The target, a bacterial TIR domain-containing protein: MCIAAFGSSAPPEEGKWRVARLNVFVSFEFDKDENLRGSFYAQAKRHTRHRIGDYSLSEAYKAREWKAKAKAAIRRCDAVVVLIGEDTHNAPGVRTEVDIAQSLGKPILQVRPQKRSYPGLHWLDDPIPWKWERIEDWLDEL

The starting minibinder, 94 residues long: NEVRSILESIYMDLLYLIEKSDNPKFAKVAAKIASKLSKVINGGLSSSEILKKAKALKKEFKKAKKKHPDKFEQSIELVIDQFEEAIELLEKAQ

Modelled complex:
Amino acid sequence: MCIAAFGSSAPPEEGKWRVARLNVFVSFEFDKDENLRGSFYAQAKRHTRHRIGDYSLSEAYKAREWKAKAKAAIRRCDAVVVLIGEDTHNAPGVRTEVDIAQSLGKPILQVRPQKRSYPGLHWLDDPIPWKWERIEDWLDEL
Amino acid sequence: NEVRSILESIYMDLLYLIEKSDNPKFAKVAAKIASKLSKVINGGLSSSEILKKAKALKKEFKKAKKKHPDKFEQSIELVIDQFEEAIELLEKAQ
Repeated sequence: MCIAAFGSSAPPEEGKWRVARLNVFVSFEFDKDENLRGSFYAQAKRHTRHRIGDYSLSEAYKAREWKAKAKAAIRRCDAVVVLIGEDTHNAPGVRTEVDIAQSLGKPILQVRPQKRSYPGLHWLDDPIPWKWERIEDWLDEL
Repeated sequence: NEVRSILESIYMDLLYLIEKSDNPKFAKVAAKIASKLSKVINGGLSSSEILKKAKALKKEFKKAKKKHPDKFEQSIELVIDQFEEAIELLEKAQ
């Protein structure tokens, strides 16, 4: 099934800049917030000047080989984005993925949907609102 | 501009919901809303006209959520939040 992007060529074809592909791992509470991950990647196709690869895991964090798969995926990524849902701050899978990212020296951004006050992971930089200008500014600094 | 950016985010979320929904009635209404939204984004409308249409589309979407429940609650709520933000920005600009 093709995703029909809205004027799909709008940002990149003007020759204003050439940007390498960014590989972004999206960490989220699988049982509650998988569709926020879907929204993130869908919106990214329209908003980012970077080509963002989907390196998220589709399996529950408790699968036997999940941790090894997460580490391999995060190693190949340029950054990790944590999507902050209602219970993300208590999610063991998210904690493990963040610990892996920190051990590998990967930059980590927390993104929280607008109009919500869910806590982020408290030892990371505070979440930014789900606004693509803010997300793109952060990505530009990588 | 920021309103256009938000409306484009909503459009992309609607396409995602249409593709992934397991409720065909919800997906059908979402597709109609996406088509109308595309015309709003591309139609050269005044700020006042965009505001009026965005309010109507938000109302249609909330009705669809209520009438045709779907498992993608977080993305559905994100769409509603983004409609509300776009409307707030448009109202400030009036």

The site on the target combines a helical stretch, including N35, S39, Q43, R46 and H47, with loop residues P113 to R116 and the segment W130 to E133. The binder faces it with helices 1 and 4. Below, mutated residues are always the binder's, and the partners they touch are the target's. All structures and binding effects here come from computation, not measurement.

## Round 1

M12 in helix 1 rests against A42, Q43 and R46, while S75 in helix 4 hydrogen-bonds to N35 and S39. Which way does predicted affinity move with M12→F and S75→L?

Sharply downward, and no reliable bound arrangement emerges. The rigid ring may fit poorly, or leucine may spoil a polar contact.

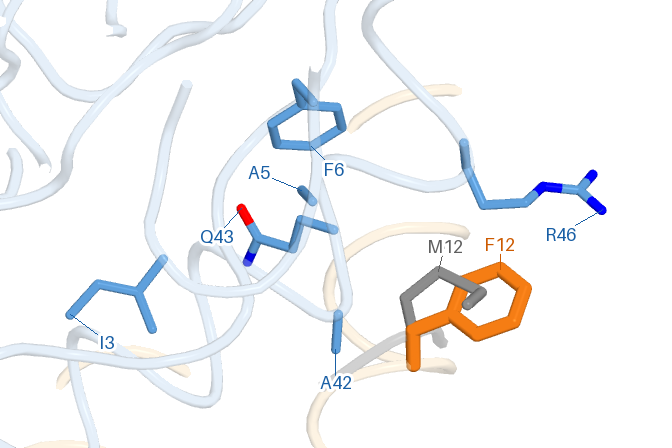
M12→F beside target A42, Q43 and R46, with the old side chain gray, the new one orange and target residues blue. Each close-up shows one of several predicted models, with close polar atoms joined by dashes; only those that persist from model to model count as bonds in the text.

## Round 2

Y16 in helix 1 lies against N35 and G38, and E77 in helix 4 grazes R116. Do Y16→H and E77→Q sacrifice binding strength?

Yes, a great deal in the prediction, and the binder's placement becomes uncertain. Histidine may cover this patch less well than the larger tyrosine.

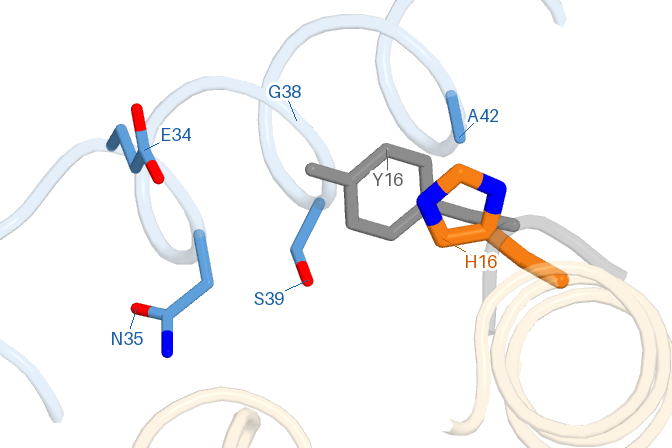
Y16→H near target N35 and G38.

## Round 3

E73 in helix 4 has no steady partner, whereas S75 bonds to N35 and S39. Is the binder worse after E73→Q and S75→N?

No, it is predicted to bind about the same, so the baseline stands. Q73 stays unengaged, and N75 still bonds to S39 and the N35 backbone, suggesting that another small polar residue can serve.

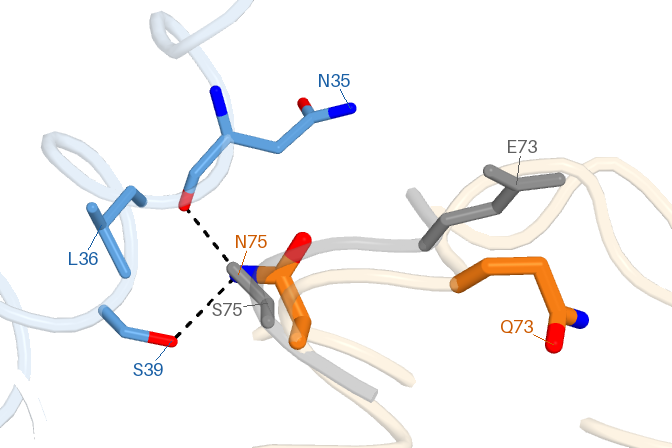
S75→N and E73→Q with target N35, L36 and S39.

## Round 4

D13 in helix 1 hydrogen-bonds to S39 and Q43, while K65 in helix 3 makes no lasting contact. Do D13→A and K65→A damage binding?

They do; modelled binding suffers. A65 remains free and A13 only brushes the old partners, so the missing hydrogen bonds are the likelier cause.

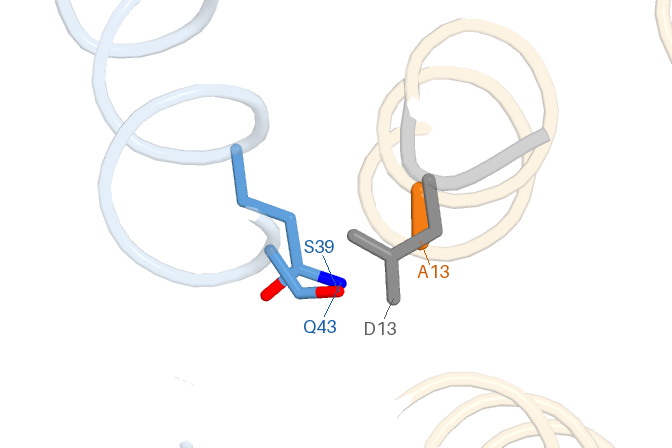
D13→A beside target S39 and Q43.

## Round 5

In helix 1, I6 has no regular partner and E8 forms a salt bridge with R46. What affinity change is expected from I6→Q and E8→D?

An increase, making this the new baseline. Q6 hydrogen-bonds to Q114 and D8 keeps the bridge, while binder E77 and E85 gain bridges to R116 and K115, respectively. These added polar contacts plausibly help, though neither mutation can be credited alone.

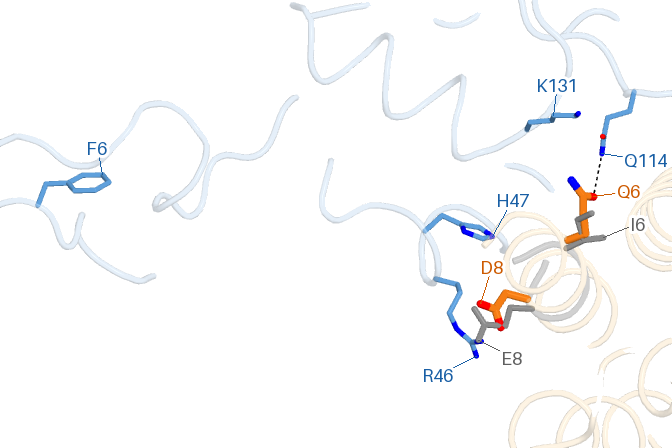
E8→D and I6→Q with target R46 and Q114.

## Round 6

S9 in helix 1 touches Q43 and bonds to H47, and E77 pairs with R116. Where do S9→T and E77→D take predicted affinity?

Far downward. T9 keeps the H47 bond, but the shorter D77 hardly reaches R116, and binder E2 and Q6 lose their links to K131 and Q114. Threonine's extra methyl may nudge helix 1 aside.

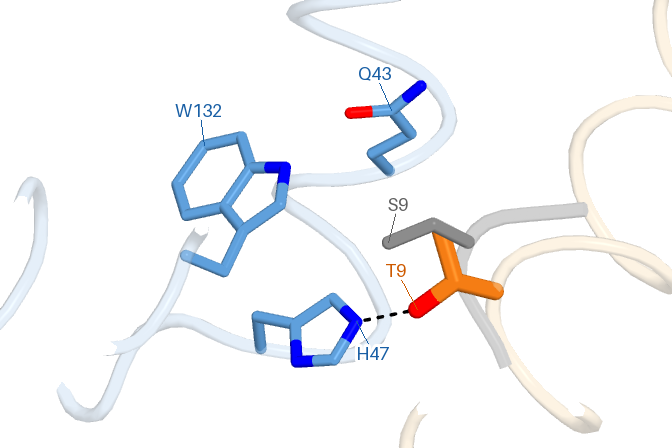
S9→T among target Q43, H47 and W132.

## Round 7

D8 pairs with R46, while Q74 in helix 4 contacts D33, N35 and L36. Do D8→Q and Q74→R cost binding strength?

Yes, the computed loss is large. R74 forms salt bridges with target D33 and E86, but neutral Q8 lets go of R46 and binder Q6 loses Q114. The new bridges apparently cannot offset a loosened helix 1.

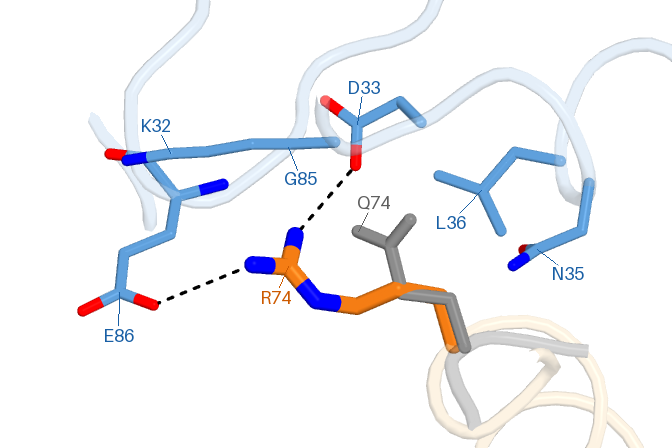
Q74→R near target D33, L36 and E86.

## Round 8

F72, in the loop before helix 4, leans on N35, and Q82 within that helix bonds to Q43. Does the binder fall below the baseline after F72→N and Q82→E?

No, it is predicted to bind better, and both mutations carry forward. N72 adds a hydrogen bond to N35, and E82 keeps the Q43 bond. An amide may suit polar N35 better than a ring does, or the carboxylate may accept a stronger bond.

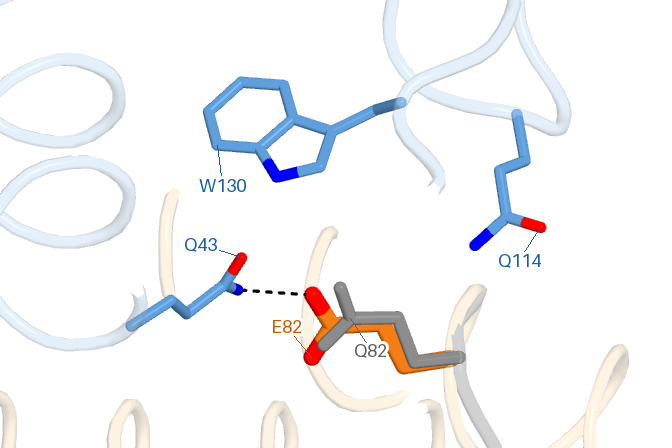
Q82→E among target Q43, Q114 and W130.

## Round 9

E2 in helix 1 pairs with K131 but sits near the like-charged E133, and Q6 bonds to Q114. Is binding damaged by E2→K and Q6→M?

It is; predicted binding suffers badly. Neither new residue holds a contact, and binder D8 loses R46. Reversing a charge while removing an amide probably unseats this end of the helix.

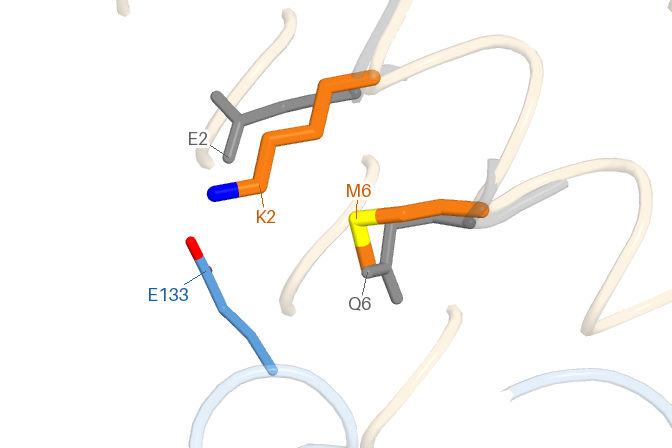
E2→K and Q6→M with target E133, the old binder overlaid on the new pose.

## Round 10

D8 bridges to R46, and L78 in helix 4 nestles against P113 and W130. What is the expected affinity change with D8→E and L78→V?

A large decrease, with no dependable placement. Because glutamate at position 8 reaches R46 in the starting design, suspicion falls on valine, which may be too short for this nonpolar patch.

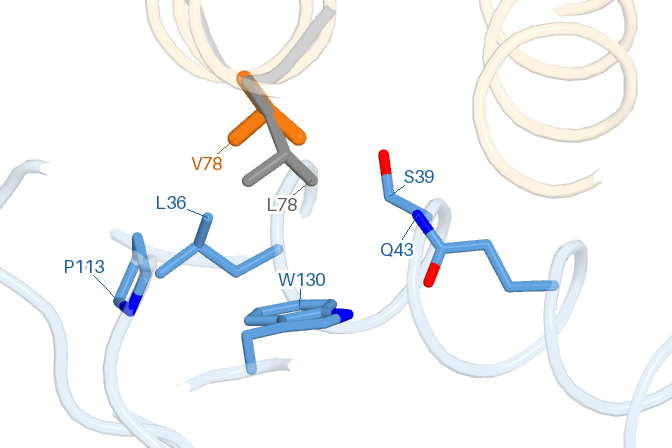
L78→V near target P113 and W130, the variant overlaid on the earlier pose.

## Round 11

I18 in helix 1 has no steady partner, while Q74 bonds to D33 and touches N35 and L36. Which way does modelled affinity go with I18→V and Q74→L?

Steeply downward, leaving the complex unresolved. Leucine's side chain cannot hydrogen-bond to D33, and valine might also disturb the binder's own packing.

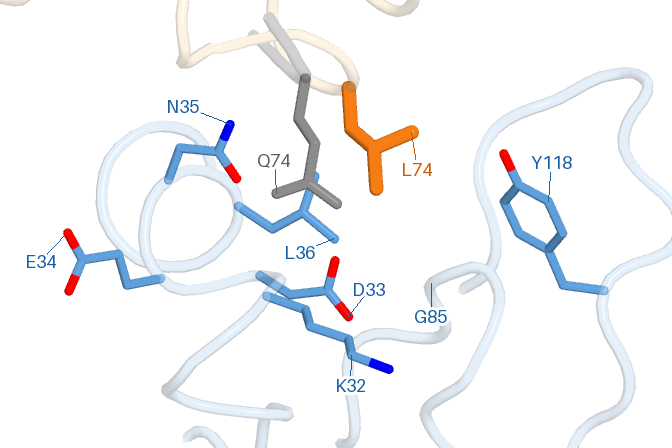
Q74→L beside target D33, N35 and L36.

## Round 12

In helix 4, D81 pairs with R116, and E85 with K115 and K131. Do D81→Y and E85→F give up binding strength?

Yes, predicted strength drops heavily, and no convincing pose remains. Bulky, uncharged rings seem a poor match for these positively charged loops.

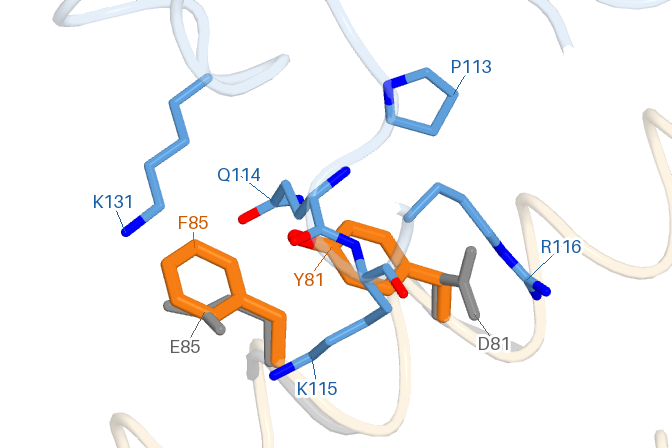
D81→Y and E85→F near target K115, R116 and K131, the variant overlaid on the earlier pose.

## Round 13

N1, at the binder's tip, skims E133, and D13 bonds to Q43. Is the binder weaker after N1→S and D13→T?

No, its predicted binding improves, and it becomes the baseline. S1 still skims E133, and T13 keeps the Q43 bond. The contacts do not explain the gain, though a neutral hydroxyl may be easier to bury than a charge.

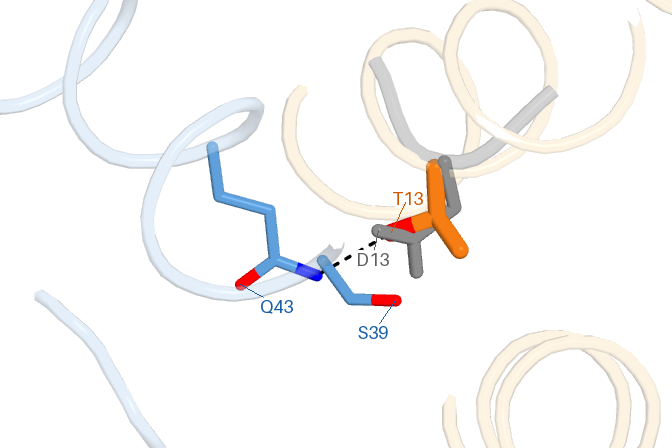
D13→T beside target S39 and Q43.

## Round 14

E82 bonds to Q43, while E85 touches Q114 and bridges to K115 and K131. Do E82→H and E85→P harm binding?

They don't; computed binding is about level, and the baseline stays. H82 bonds to Q43 and Q114 and rests on W130, perhaps offsetting the salt bridges lost at binder positions 85 and 2. P85 touches only Q114.

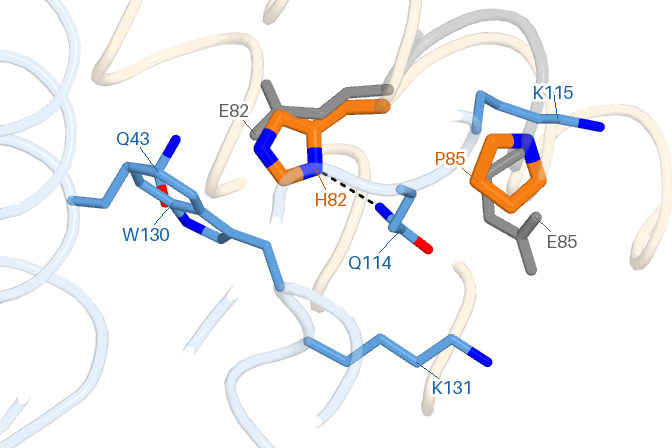
E82→H and E85→P among target Q43, Q114, K115, W130 and K131.

## Round 15

E2 pairs with K131, and M12 lies across A42, Q43 and R46. What affinity change should we expect from E2→D and M12→I?

A large predicted decrease. The shorter D2 loses K131 yet stays near negative E133. I12 keeps the same partners, although its branched shape may fit them less well.

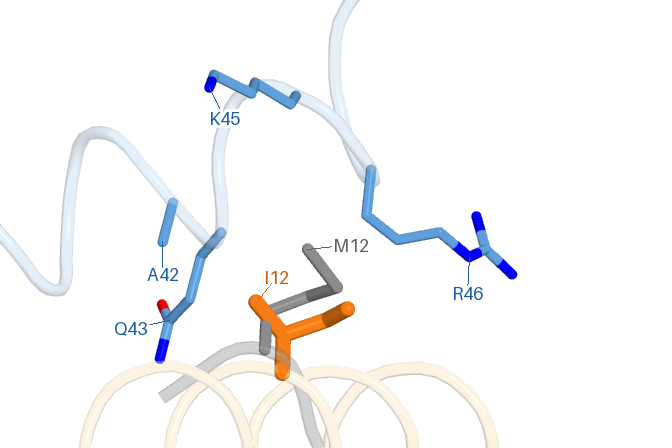
M12→I beside target A42, Q43 and R46.

## Round 16

S9 hydrogen-bonds to H47, and T13 to Q43. In which direction do S9→D and T13→N move predicted affinity?

Downward. D9 retains H47, but N13 bonds to S39 instead of Q43, and binder Q74 loses D33. Either the partner switch or the added charge could be responsible.

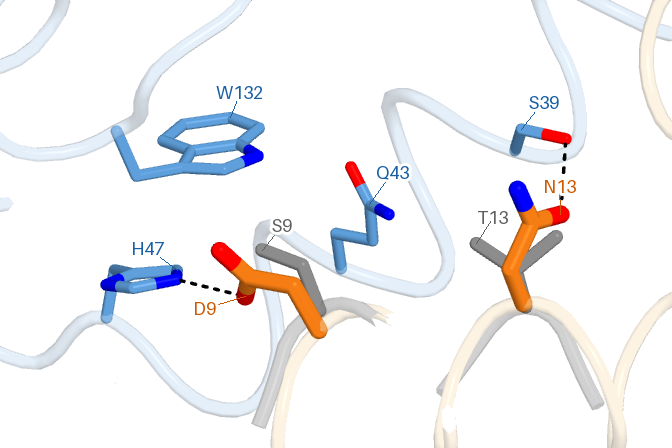
S9→D and T13→N with target S39, Q43 and H47.

## Round 17

S5 in helix 1 lightly brushes H47, W132 and E133, while T13 bonds to Q43. Is strength sacrificed with S5→N and T13→H?

Yes, modelled binding is much weaker. N5 only grazes R46 and H47, and H13 presses against Q43 but bonds to S39. Binder E2 and Q6 lose their links to K131 and Q114, suggesting that the added bulk shifts helix 1.

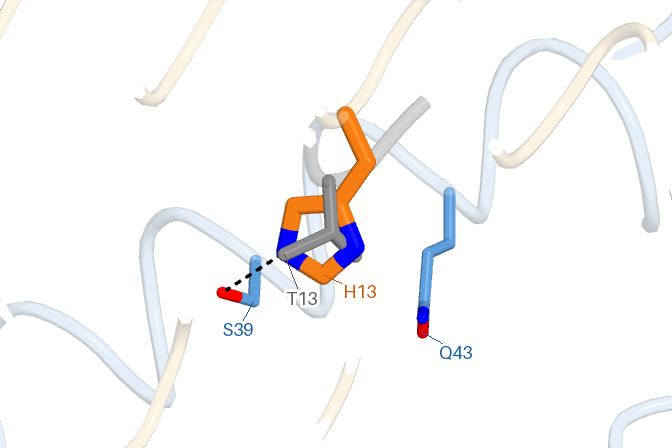
T13→H beside target S39 and Q43.

## What the target favors

The best design comes from round 13 and is predicted to bind far better than the start. It carries N1→S, I6→Q, E8→D, D13→T, F72→N and Q82→E.

Its sequence: SEVRSQLDSIYMTLLYLIEKSDNPKFAKVAAKIASKLSKVINGGLSSSEILKKAKALKKEFKKAKKKHPDKNEQSIELVIDEFEEAIELLEKAQ

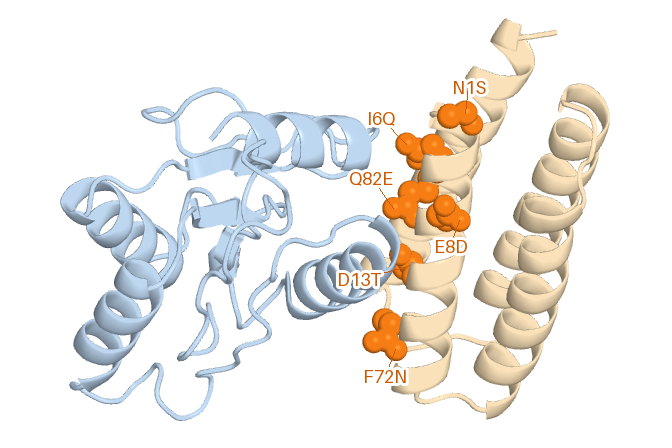
The final complex, with the target pale blue, the binder pale orange and side chains that differ from the start as orange spheres.

Since mutations come in pairs, preferences at single positions are inferences. On binder helix 1, the predictions favor glutamate at 2 for K131, glutamine at 6 for Q114 and aspartate at 8 for R46. Serine suits position 9, with flexible methionine at 12 and tyrosine at 16 supplying packing. Position 13 does best with a compact residue that hydrogen-bonds to Q43.

In and just before helix 4, they favor polar side chains at 72, 74 and 75 around target N35, leucine at 78 against W130, and a hydrogen-bonding partner for Q43 at 82. Acids at 77, 81, 85 and 88 complement the target's basic loops, although the one at 85 can be spared alongside histidine at 82.

The predictions argue against replacing the polar contacts with large hydrophobic groups, removing the negative charges at 2 and 8, shortening 78, or crowding 9 and 13.